Mutations in an antibody Fv modelled against a Chloroflexota cyclic nucleotide-binding domain

The surface covered by the binder was a patch of β-strands and adjoining loops, with both charged and hydrophobic side chains, on a cyclic nucleotide-binding domain-containing protein from a Chloroflexota bacterium. All structures and outcomes described here were computed, and none was measured.

Target sequence, possibly one domain of the protein: MWRVIGDTRNQCLNDMIPTVENWLTAFLKAQFSTVGDIEEDKMDKVEVLRNVELFAGASDELLVKVAEIAEEKTFSLGEMVFQEGEKADWVYVLLEGKVRVSIDLTSKPAYITVAMLDQSYLPFGWSGIVAPYRYTSTATCEVATRVFAIPGIKFEEIVNEDPQCGCTVMKKLAELISSRLRNSRMVLLRTF

Starting Fv: VH: EVQLEESGGGLVTPGGSLRLSCAASGYTISSENTSWVRQTPEKRLEWVAFIRFGSGTTSYPDTVKGRFTISRDDAKNTLYLQMSSLQSEDTAMYYCTRHDNGQPLYWGRGTTLTVSS VL: QAVVTQESALTTSPGETVTLTCRSSTGAITEGILVNWVQEKPDHLFTGLIGAFHSRLAGVPVRFSGSLIGGKAALTITGAQTEDEAIYFCALRYGNRQVFGGGTKLTVL

Structure prediction before any mutation:
Amino acid sequence: MWRVIGDTRNQCLNDMIPTVENWLTAFLKAQFSTVGDIEEDKMDKVEVLRNVELFAGASDELLVKVAEIAEEKTFSLGEMVFQEGEKADWVYVLLEGKVRVSIDLTSKPAYITVAMLDQSYLPFGWSGIVAPYRYTSTATCEVATRVFAIPGIKFEEIVNEDPQCGCTVMKKLAELISSRLRNSRMVLLRTF
Amino acid sequence: EVQLEESGGGLVTPGGSLRLSCAASGYTISSENTSWVRQTPEKRLEWVAFIRFGSGTTSYPDTVKGRFTISRDDAKNTLYLQMSSLQSEDTAMYYCTRHDNGQPLYWGRGTTLTVSS
Amino acid sequence: QAVVTQESALTTSPGETVTLTCRSSTGAITEGILVNWVQEKPDHLFTGLIGAFHSRLAGVPVRFSGSLIGGKAALTITGAQTEDEAIYFCALRYGNRQVFGGGTKLTVL
């Protein structure tokens, strides 16, 4: 056997490429995951969070911690989830509905729509975990909308407690921010 | 267990002021929307104030805007309704409500306000 | 200003299915409008039943269900019981505003 084995000890990267060790770990966690009603509620939220791109490659341990702090919120038609310039205490994940992301203008049209979020599991409002912790856009519901709301301070504590897995999540966040920036620039270019 | 206990109701003359309180237990009051709803003597339910989770953005119907102020003391886990320029039409049983799924589904037992000369 | 209208009274018998309705003066109630149902029992006891997306509040019997029928909100009680005798209010939420119906007195004989 001459194959060079380059591996990483980063648990989050191992979750992206399944191995015997990863499968055994997942099997053991599944055997002990249903101890009471509180753990059943966490497992329901964990399965939802597993579908969120922000948490792609995140360990089950991180997802459980996030599930403990995540709260389901509902907004009505026309309600703002947050307003541009508002203090950002929350990060949101769309569960069902439609959210218009816009920036305010000082003239001409009152705002420009920079994104329309209409697919489940899309994260938004990440100013809740990105300094200076103020929303840079307005999020307005176009229909009745359900989200997970994740307290930003507690989410940062979770990331800091597990730096390897937290780094993977924060790299995913950076990718999402970069994609949103590119899409917003395309919207502006098309406006002219 | 979620519990909401209103207090501070009473008899007030027209033009008077009163503050209602709602002590919340079993959850953190800033974690959910809360609102005040009143039931008039004619048994009609009317929303009178709303405060949003987290940020605390407030809203009021035109009938009470400028006279009623909803606020929240997170350290005491308590909701308030400050009422001024009270009129006979404000006579009602006042309930604080905690939202669930964006709807006022948890109700207190209410406190009575009577406005009369 | 929107007016929400409900039947003033309905009578049913134990085991029967009854549907209470709720309509808005401003037009059809669509999926973009949040609808909730609450029950009032004697001594001003209000209990939430159905919330957003027709969700049942924890502890509410499965015989209660919410739906939209023909542009109206509906509360259906499948297999009514004598303990279901109460006043039922619907409410519509528009942004941060709430508008309540006049309430339906349900009698179970």
């Amino acid at each position: 056997m001459w194959r060079v084995i380059g591996d990483t000890r980063n648990q989050c990267l191992n979750d992206m490429i399944p191995t015997v060790e990863n499968w055994l770990t997942a099997f053991l966690k599944a055997q002990f995951s249903t101890v009471g009603d509180i753990e059943e509620d966490k497992m329901d939220k964990v399965e939802v969070l597993r579908n969120v791109e922000l948490f792609a490659g995140a360990s089950d341990e991180l997802l459980v911690k996030v599930a403990e702090i995540a709260e389901e919120k509902t907004f009505s038609l026309g309600e703002m989830v947050f307003q541009e310039g508002e203090k950002a205490d929350w990060v949101y994940v769309l569960l069902e509905g439609k959210v218009r992301v816009s920036i305010d203008l000082t003239s001409k049209p009152a705002y420009i729509t920079v994104a329309m979020l209409d697919q489940s599991y899309l994260p938004f409002g990440w100013s809740g975990i990105v300094a200076p912790y103020r929303y840079t856009s307005t999020a307005t519901c176009e229909v009745a909308t359900r989200v997970f709301a994740i307290p930003g301070i507690k989410f940062e504590e979770i990331v800091n407690e597990d730096p390897q897995c937290g780094c993977t999540v924060m790299k995913k966040l950076a990718e999402l921010i970069s994609s949103r920036l590119r899409n917003s620039r395309m919207v502006l270019l098309r406006t002219f | 267990e979620v519990q909401l206990e209103e207090s501070g109701g009473g008899l007030v003359t027209p033009g008077g002021s009163l503050r209602l309180s709602c002590a919340a237990s079993g959850y953190t009051i800033s974690s959910e929307n809360t609102s005040w709803v009143r039931q008039t003597p004619e048994k009609r339910l009317e929303w009178v104030a709303f405060i949003r989770f987290g940020s605390g953005t407030t809203s009021y119907p035109d009938t009470v805007k400028g006279r009623f102020t909803i606020s929240r003391d997170d350290a005491k886990n308590t909701l308030y309704l400050q009422m001024s320029s009270l009129q006979s039409e404000d006579t009602a049983m006042y309930y604080c409500t905690r939202h669930d799924n964006g709807q006022p589904l948890y109700w207190g037992r209410g406190t009575t306000l009577t406005v009369s000369s | 200003q929107a007016v929400v209208t409900q039947e003033s009274a309905l009578t049913t018998s134990p085991g029967e299915t009854v549907t209470l309705t709720c309509r808005s003066s401003t037009g059809a109630i669509t999926e973009g409008i949040l609808v909730n149902w609450v029950q009032e029992k004697p001594d001003h006891l209000f209990t939430g039943l159905i919330g957003a997306f027709h969700s049942r509040l924890a502890g509410v019997p499965v015989r209660f269900s919410g739906s939209l029928i023909g542009g109206k909100a509906a509360l259906t009680i499948t297999g009514a019981q004598t303990e279901d005798e109460a006043i039922y209010f619907c409410a519509l939420r528009y942004g941060n505003r709430q508008v309540f119906g006049g309430g339906t007195k349900l009698t179970v004989l």

Numbering is sequential along each chain. Binder residues are marked VH or VL, and all others belong to the target. Each variant was built on and compared with the template, the best design up to that point.

The first variant changed L to F at position 34 of VL, in CDR-L1. The starting Fv had no reliable placement on the target, so the leucine had no assignable contacts. The mutation was predicted to impair binding and was dropped. Placement remained uncertain, leaving no structural explanation.

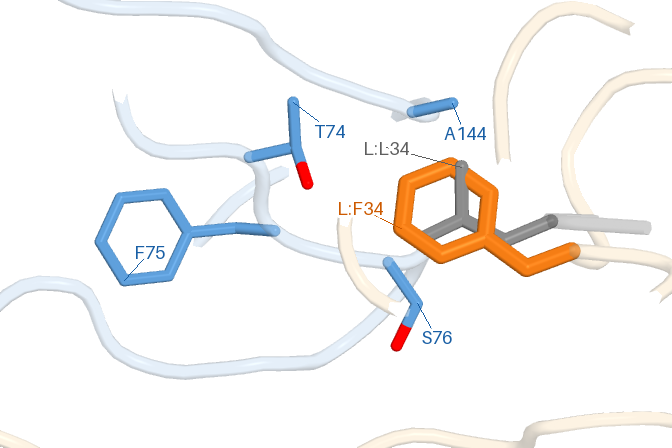
VL L to F at position 34 near target T74, F75, S76 and A144, with the old side chain gray, the new one orange and target residues blue. Only one of the repeated predictions is pictured each time, with dashes for its possible hydrogen bonds; only those that persist from model to model count as bonds in the text.

The next variant combined F to R at position 53 (CDR-H2) and N to D at position 101 (CDR-H3) of VH with F to M at position 53 of VL (CDR-L2), all without known contacts. It scored below the template and was set aside. It too lacked a dependable pose, and the three effects could not be separated.

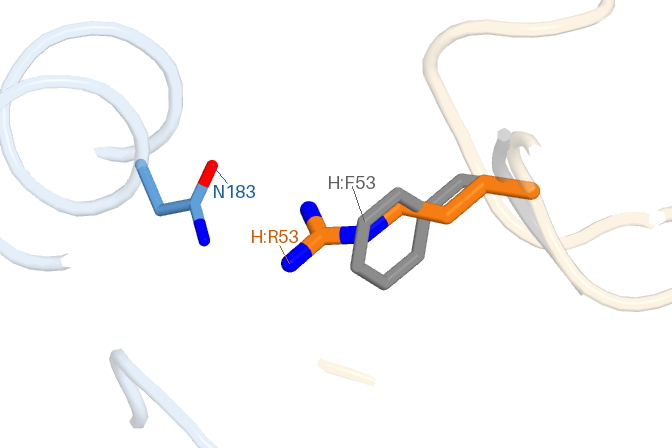
VH F to R at position 53 near target N183, with the old binder laid onto the new pose.

In CDR-L3, Y to I at position 94 of VL replaced an aromatic residue, likewise without known contacts. This variant was predicted to bind far better and became the template. The Fv now adopted a defined pose, although the isoleucine only grazed S76 and L77. So little contact hardly explained the gain; the smaller, branched side chain may have let the loop settle against the target.

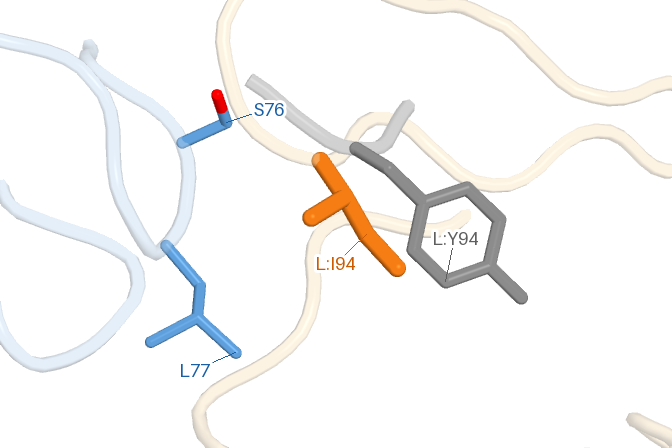
VL Y to I at position 94 beside target S76 and L77.

Three VH mutations followed: F to W at position 53, T to K at position 57 (CDR-H2) and N to K at position 101. The phenylalanine had rested on K73, F75 and W90, the threonine had no persistent partner, and the asparagine had hydrogen-bonded to T74. The set was computed to be highly favorable, and all three were carried forward. VH W53 packed against K73, W90 and A149, VH K57 formed a salt bridge with E86, and VH K101 only brushed T74. VH R52 gained a salt bridge with E79, while VH E32 lost one with K73 and VL F53 left A144 and R146. The broader ring and new charge pairs plausibly outweighed these losses, though no single mutation could be credited.

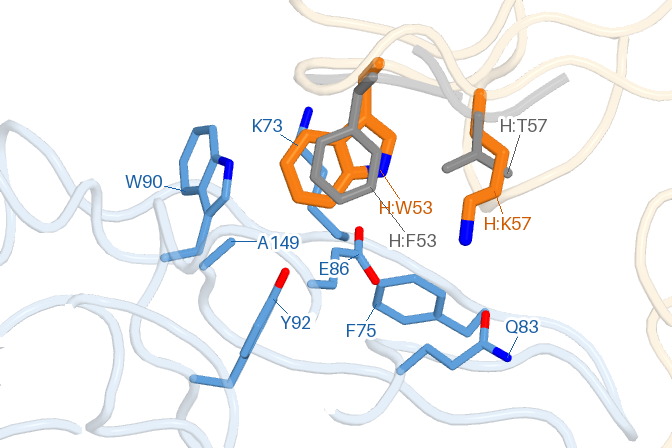
VH F to W at position 53 and T to K at position 57, with target K73, F75, E86, W90 and A149.

In VL, G to E at position 32, L to W at position 34 and G to Y at position 95 were tested together. The glycines had made backbone hydrogen bonds, the first with A144 and the second with S76 and L77, and the leucine had lain against T74, S76 and A144. The variant scored far below the template, which was retained. No reliable pose remained, possibly because the added bulk crowded loops that had approached the target closely.

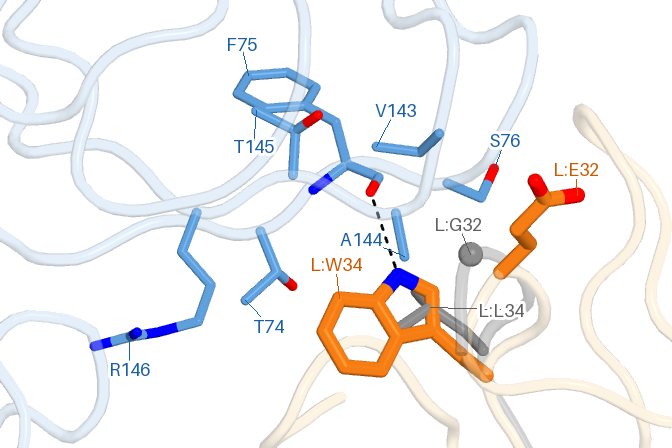
VL L to W at position 34 and G to E at position 32, near target T74, S76, V143 and A144.

Another variant carried R to N at position 52 and H to E at position 99 of VH, with L to I at position 34 of VL. The arginine had packed on F75 and E79, formed a salt bridge with E79 and hydrogen-bonded to the backbone of M80 and V81. The histidine had no lasting contact, and the leucine had touched T74, S76 and A144. Predicted binding was much worse, and the variant was discarded. VH N52 kept only a hydrogen bond to E79, VH E99 found no partner, and VL I34 lost T74, although VL F53 gained packing on E96, A144 and T145. The likeliest cause was that short, neutral asparagine could not reproduce the arginine's network.

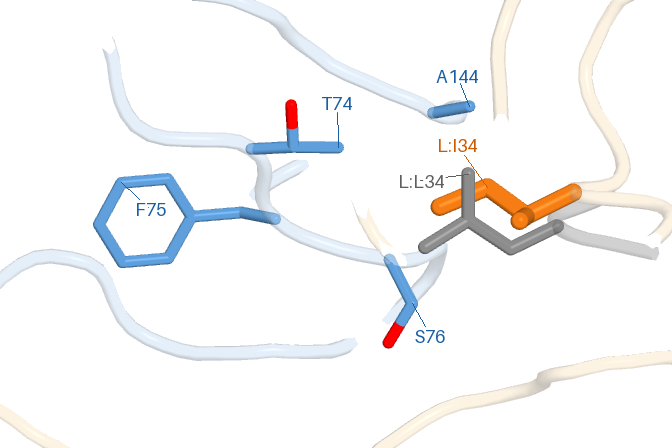
VL L to I at position 34 beside target T74, F75, S76 and A144.

I to Q at position 94 of VL replaced the side chain that skimmed S76 and L77. It was computed to be unfavorable, so isoleucine stayed. The glutamine packed on L77, VH E32 regained its salt bridge with K73, and VH W53 reached F75. These added contacts did not account for the result, though a polar amide may have suited the position less well than an aliphatic group.

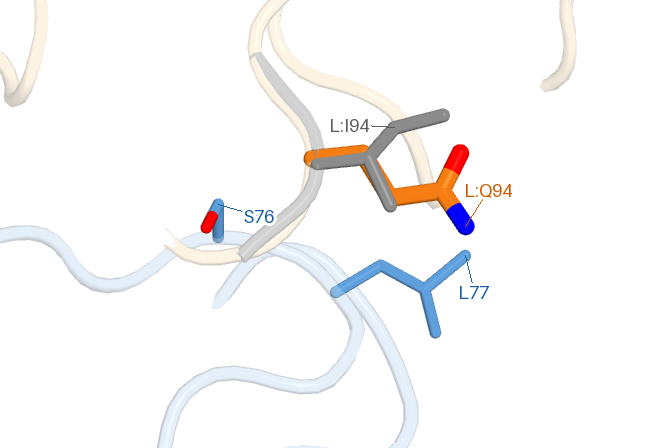
VL I to Q at position 94 beside target S76 and L77.

In CDR-H1, E to Q at position 32 of VH neutralized a residue in marginal contact with K73. The variant was predicted to bind worse and was not kept. The glutamine touched K73 just as lightly, VH W53 lost A149, and VL F53 gained E96, A144 and T145. A negative charge near the lysine may have helped even without a salt bridge.

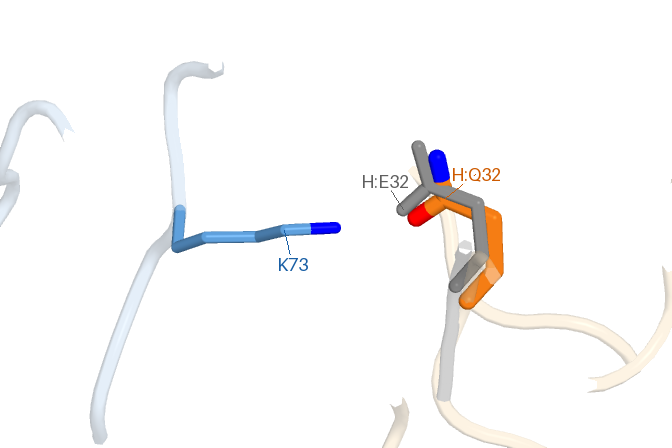
VH E to Q at position 32 beside target K73.

S to D at position 31 of VH was then combined with I to L at position 33 and N to D at position 96 of VL. The serine had made a backbone hydrogen bond to K73, the isoleucine had grazed L77 and A144, and the asparagine had grazed E79. The combination was predicted to impair binding severely and was dropped. It had no credible pose. Repulsion of the new aspartates by E71 and E79 was a possible cause.

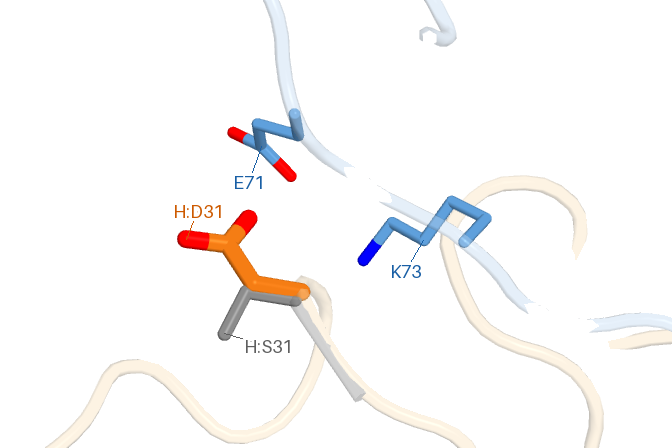
VH S to D at position 31 near target E71 and K73, with the variant laid onto the template's pose.

K to Y at position 57 of VH was joined by G to L at position 95 and N to F at position 96 of VL. The original residues had, respectively, paired with E86, bonded through the backbone to S76 and L77, and brushed E79. This variant scored far below the template and was rejected. Its placement was uncertain, perhaps because it both removed a charge pair and enlarged the closely fitted tip of CDR-L3.

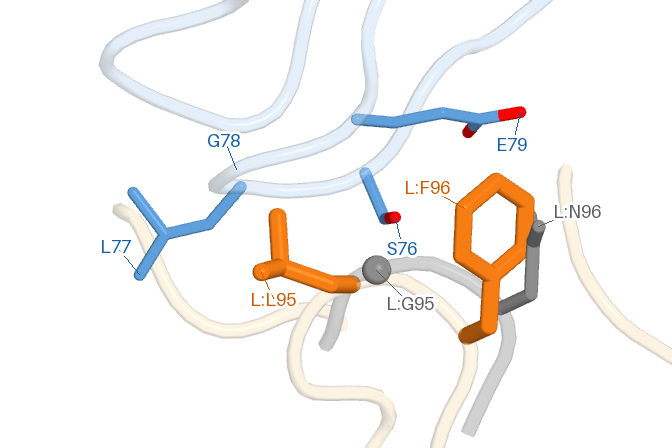
VL G to L at position 95 and N to F at position 96 near target S76, L77, G78 and E79, with the variant laid onto the template's pose.

G to D at position 32 of VL was tested alone, at the glycine whose backbone bonded to that of A144. It was computed to be strongly unfavorable, and glycine was retained. The defined pose disappeared, suggesting that aspartate fitted poorly among the template's neighboring side chains.

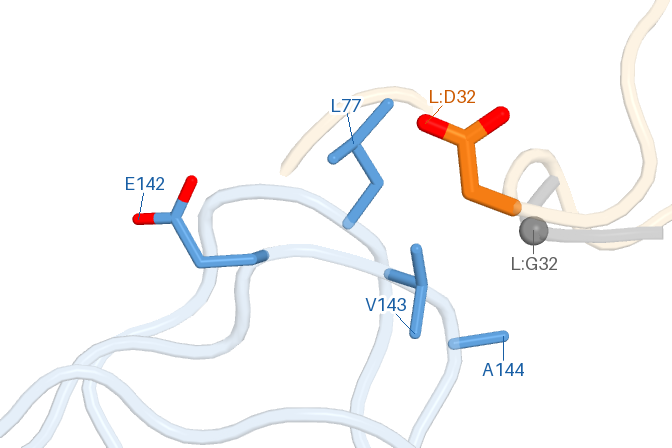
VL G to D at position 32 near target L77, E142, V143 and A144, with the variant laid onto the template's pose.

W to L at position 53 of VH replaced the ring lying on K73, W90 and A149. The variant was predicted to bind far worse, leaving the template unchanged. The leucine packed only on F75, and VH R52 lost its salt bridge with E79. VH N33 gained a hydrogen bond to E79, while VH E32 paired with K73 but came close to the like-charged E71. Leucine was probably too small to span the surface that the aromatic residues had covered.

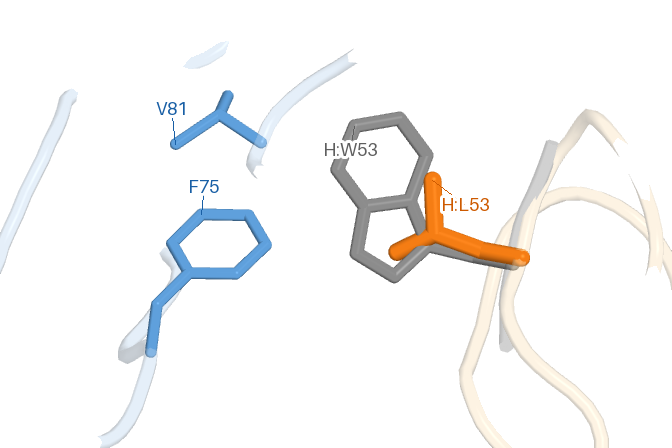
VH W to L at position 53 near target F75 and V81, with the old binder laid onto the new pose.

R to F at position 52 and K to S at position 57 of VH were combined with L to I at position 34 of VL. The arginine had engaged F75, E79, M80 and V81, the lysine E86, and the leucine T74, S76 and A144. The set scored far below the template and was discarded. No trustworthy pose emerged, plausibly because E79 and E86 had both lost their positive CDR-H2 partners.

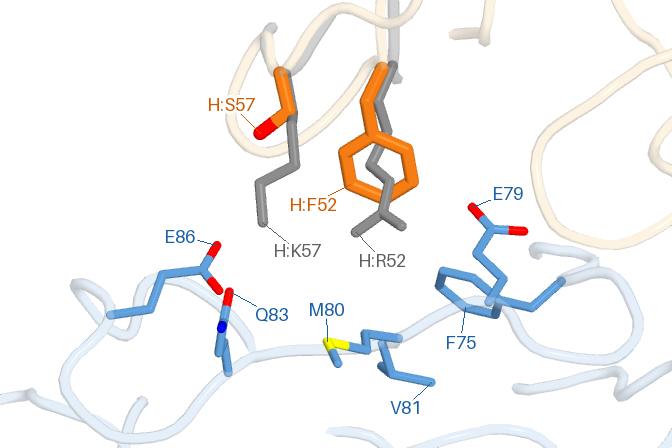
VH R to F at position 52 and K to S at position 57 near target F75, E79, M80, V81 and E86, with the variant laid onto the template's pose.

R to P at position 93 of VL altered a residue that packed on S76 and formed a salt bridge with E79. It was predicted to impair binding greatly and was not adopted. The Fv could no longer be placed reliably. Besides removing those contacts, proline may have distorted the CDR-L3 backbone.

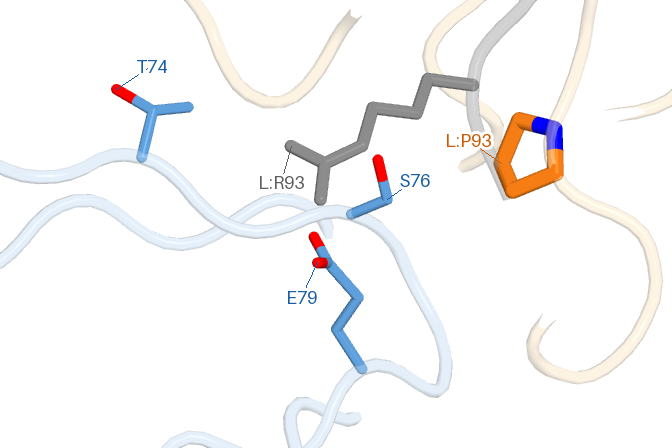
VL R to P at position 93 beside target T74, S76 and E79.

S to F at position 31 of VH changed the residue whose backbone bonded to K73. The mutation was computed to be very unfavorable, and serine stayed. The hydrogen bond survived, but VH R52 lost its salt bridge with E79. The bulky ring may have shifted the heavy chain enough to disturb that pair.

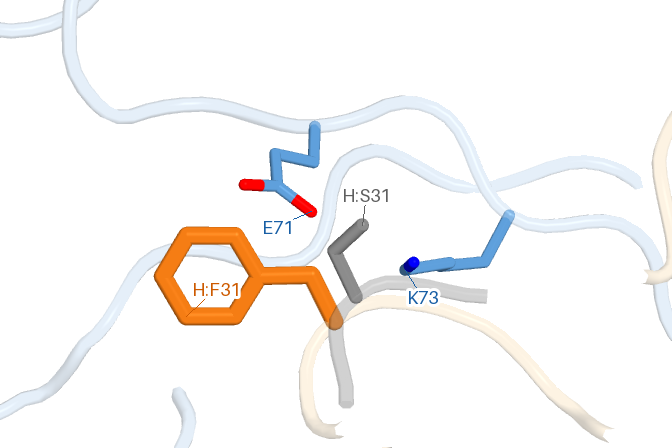
VH S to F at position 31 beside target E71 and K73.

A further VL variant combined G to D at position 32, L to I at position 34 and R to D at position 93. The glycine had bonded to A144, the leucine had packed on T74, S76 and A144, and the arginine had engaged S76 and E79. It scored about level with the template, which was kept. VL D32 preserved the backbone bond and packed on V143, VL I34 held S76 and A144, and VL D93 hydrogen-bonded to S76. VL F53 added packing on E96, A144 and T145. The accompanying mutations apparently accommodated the aspartate at position 32, and the new contacts may have offset the lost salt bridge.

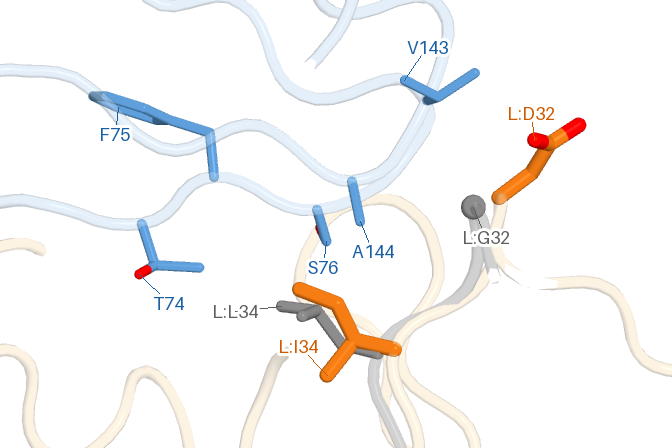
VL L to I at position 34 and G to D at position 32, beside target T74, S76, V143 and A144.

The best design overall carried Y to I at position 94 of VL and, in VH, F to W at position 53, T to K at position 57 and N to K at position 101. It had a confidently modelled interface and was predicted to bind far better than the starting Fv.

Final Fv: VH: EVQLEESGGGLVTPGGSLRLSCAASGYTISSENTSWVRQTPEKRLEWVAFIRWGSGKTSYPDTVKGRFTISRDDAKNTLYLQMSSLQSEDTAMYYCTRHDKGQPLYWGRGTTLTVSS VL: QAVVTQESALTTSPGETVTLTCRSSTGAITEGILVNWVQEKPDHLFTGLIGAFHSRLAGVPVRFSGSLIGGKAALTITGAQTEDEAIYFCALRIGNRQVFGGGTKLTVL

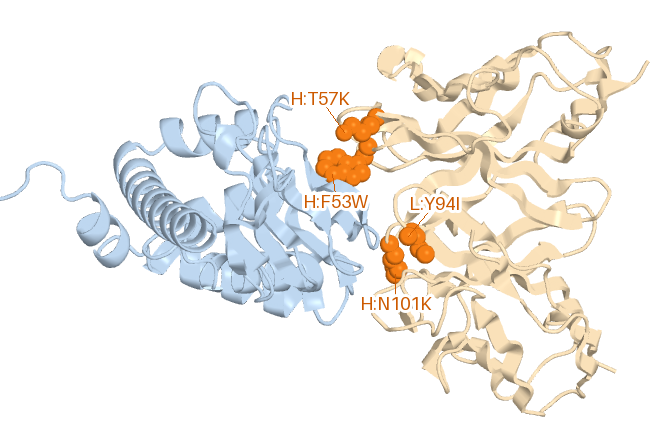
The final complex, with the target pale blue, the binder pale orange and side chains that differ from the start as orange spheres.

On this target, the predictions favored a CDR-H2 with a large aromatic residue, VH W53, over K73, W90 and A149, and long positive side chains, VH R52 and K57, facing E79 and E86. In CDR-H1 they preferred a small serine at VH position 31 and an acid at position 32, near K73. In VL they favored isoleucine over tyrosine or glutamine at position 94, a medium aliphatic residue at position 34 against S76 and A144, and glycines at positions 32 and 95 for close backbone bonding. VL R93 suited S76 and E79, and aspartates at VL positions 32 and 93 were tolerated only together, alongside VL I34. The predictions argued against shrinking VH W53, placing a bulky ring at VH position 31 or proline at VL position 93 and, on the evidence of combined mutations only, removing the CDR-H2 charges or enlarging VL G95.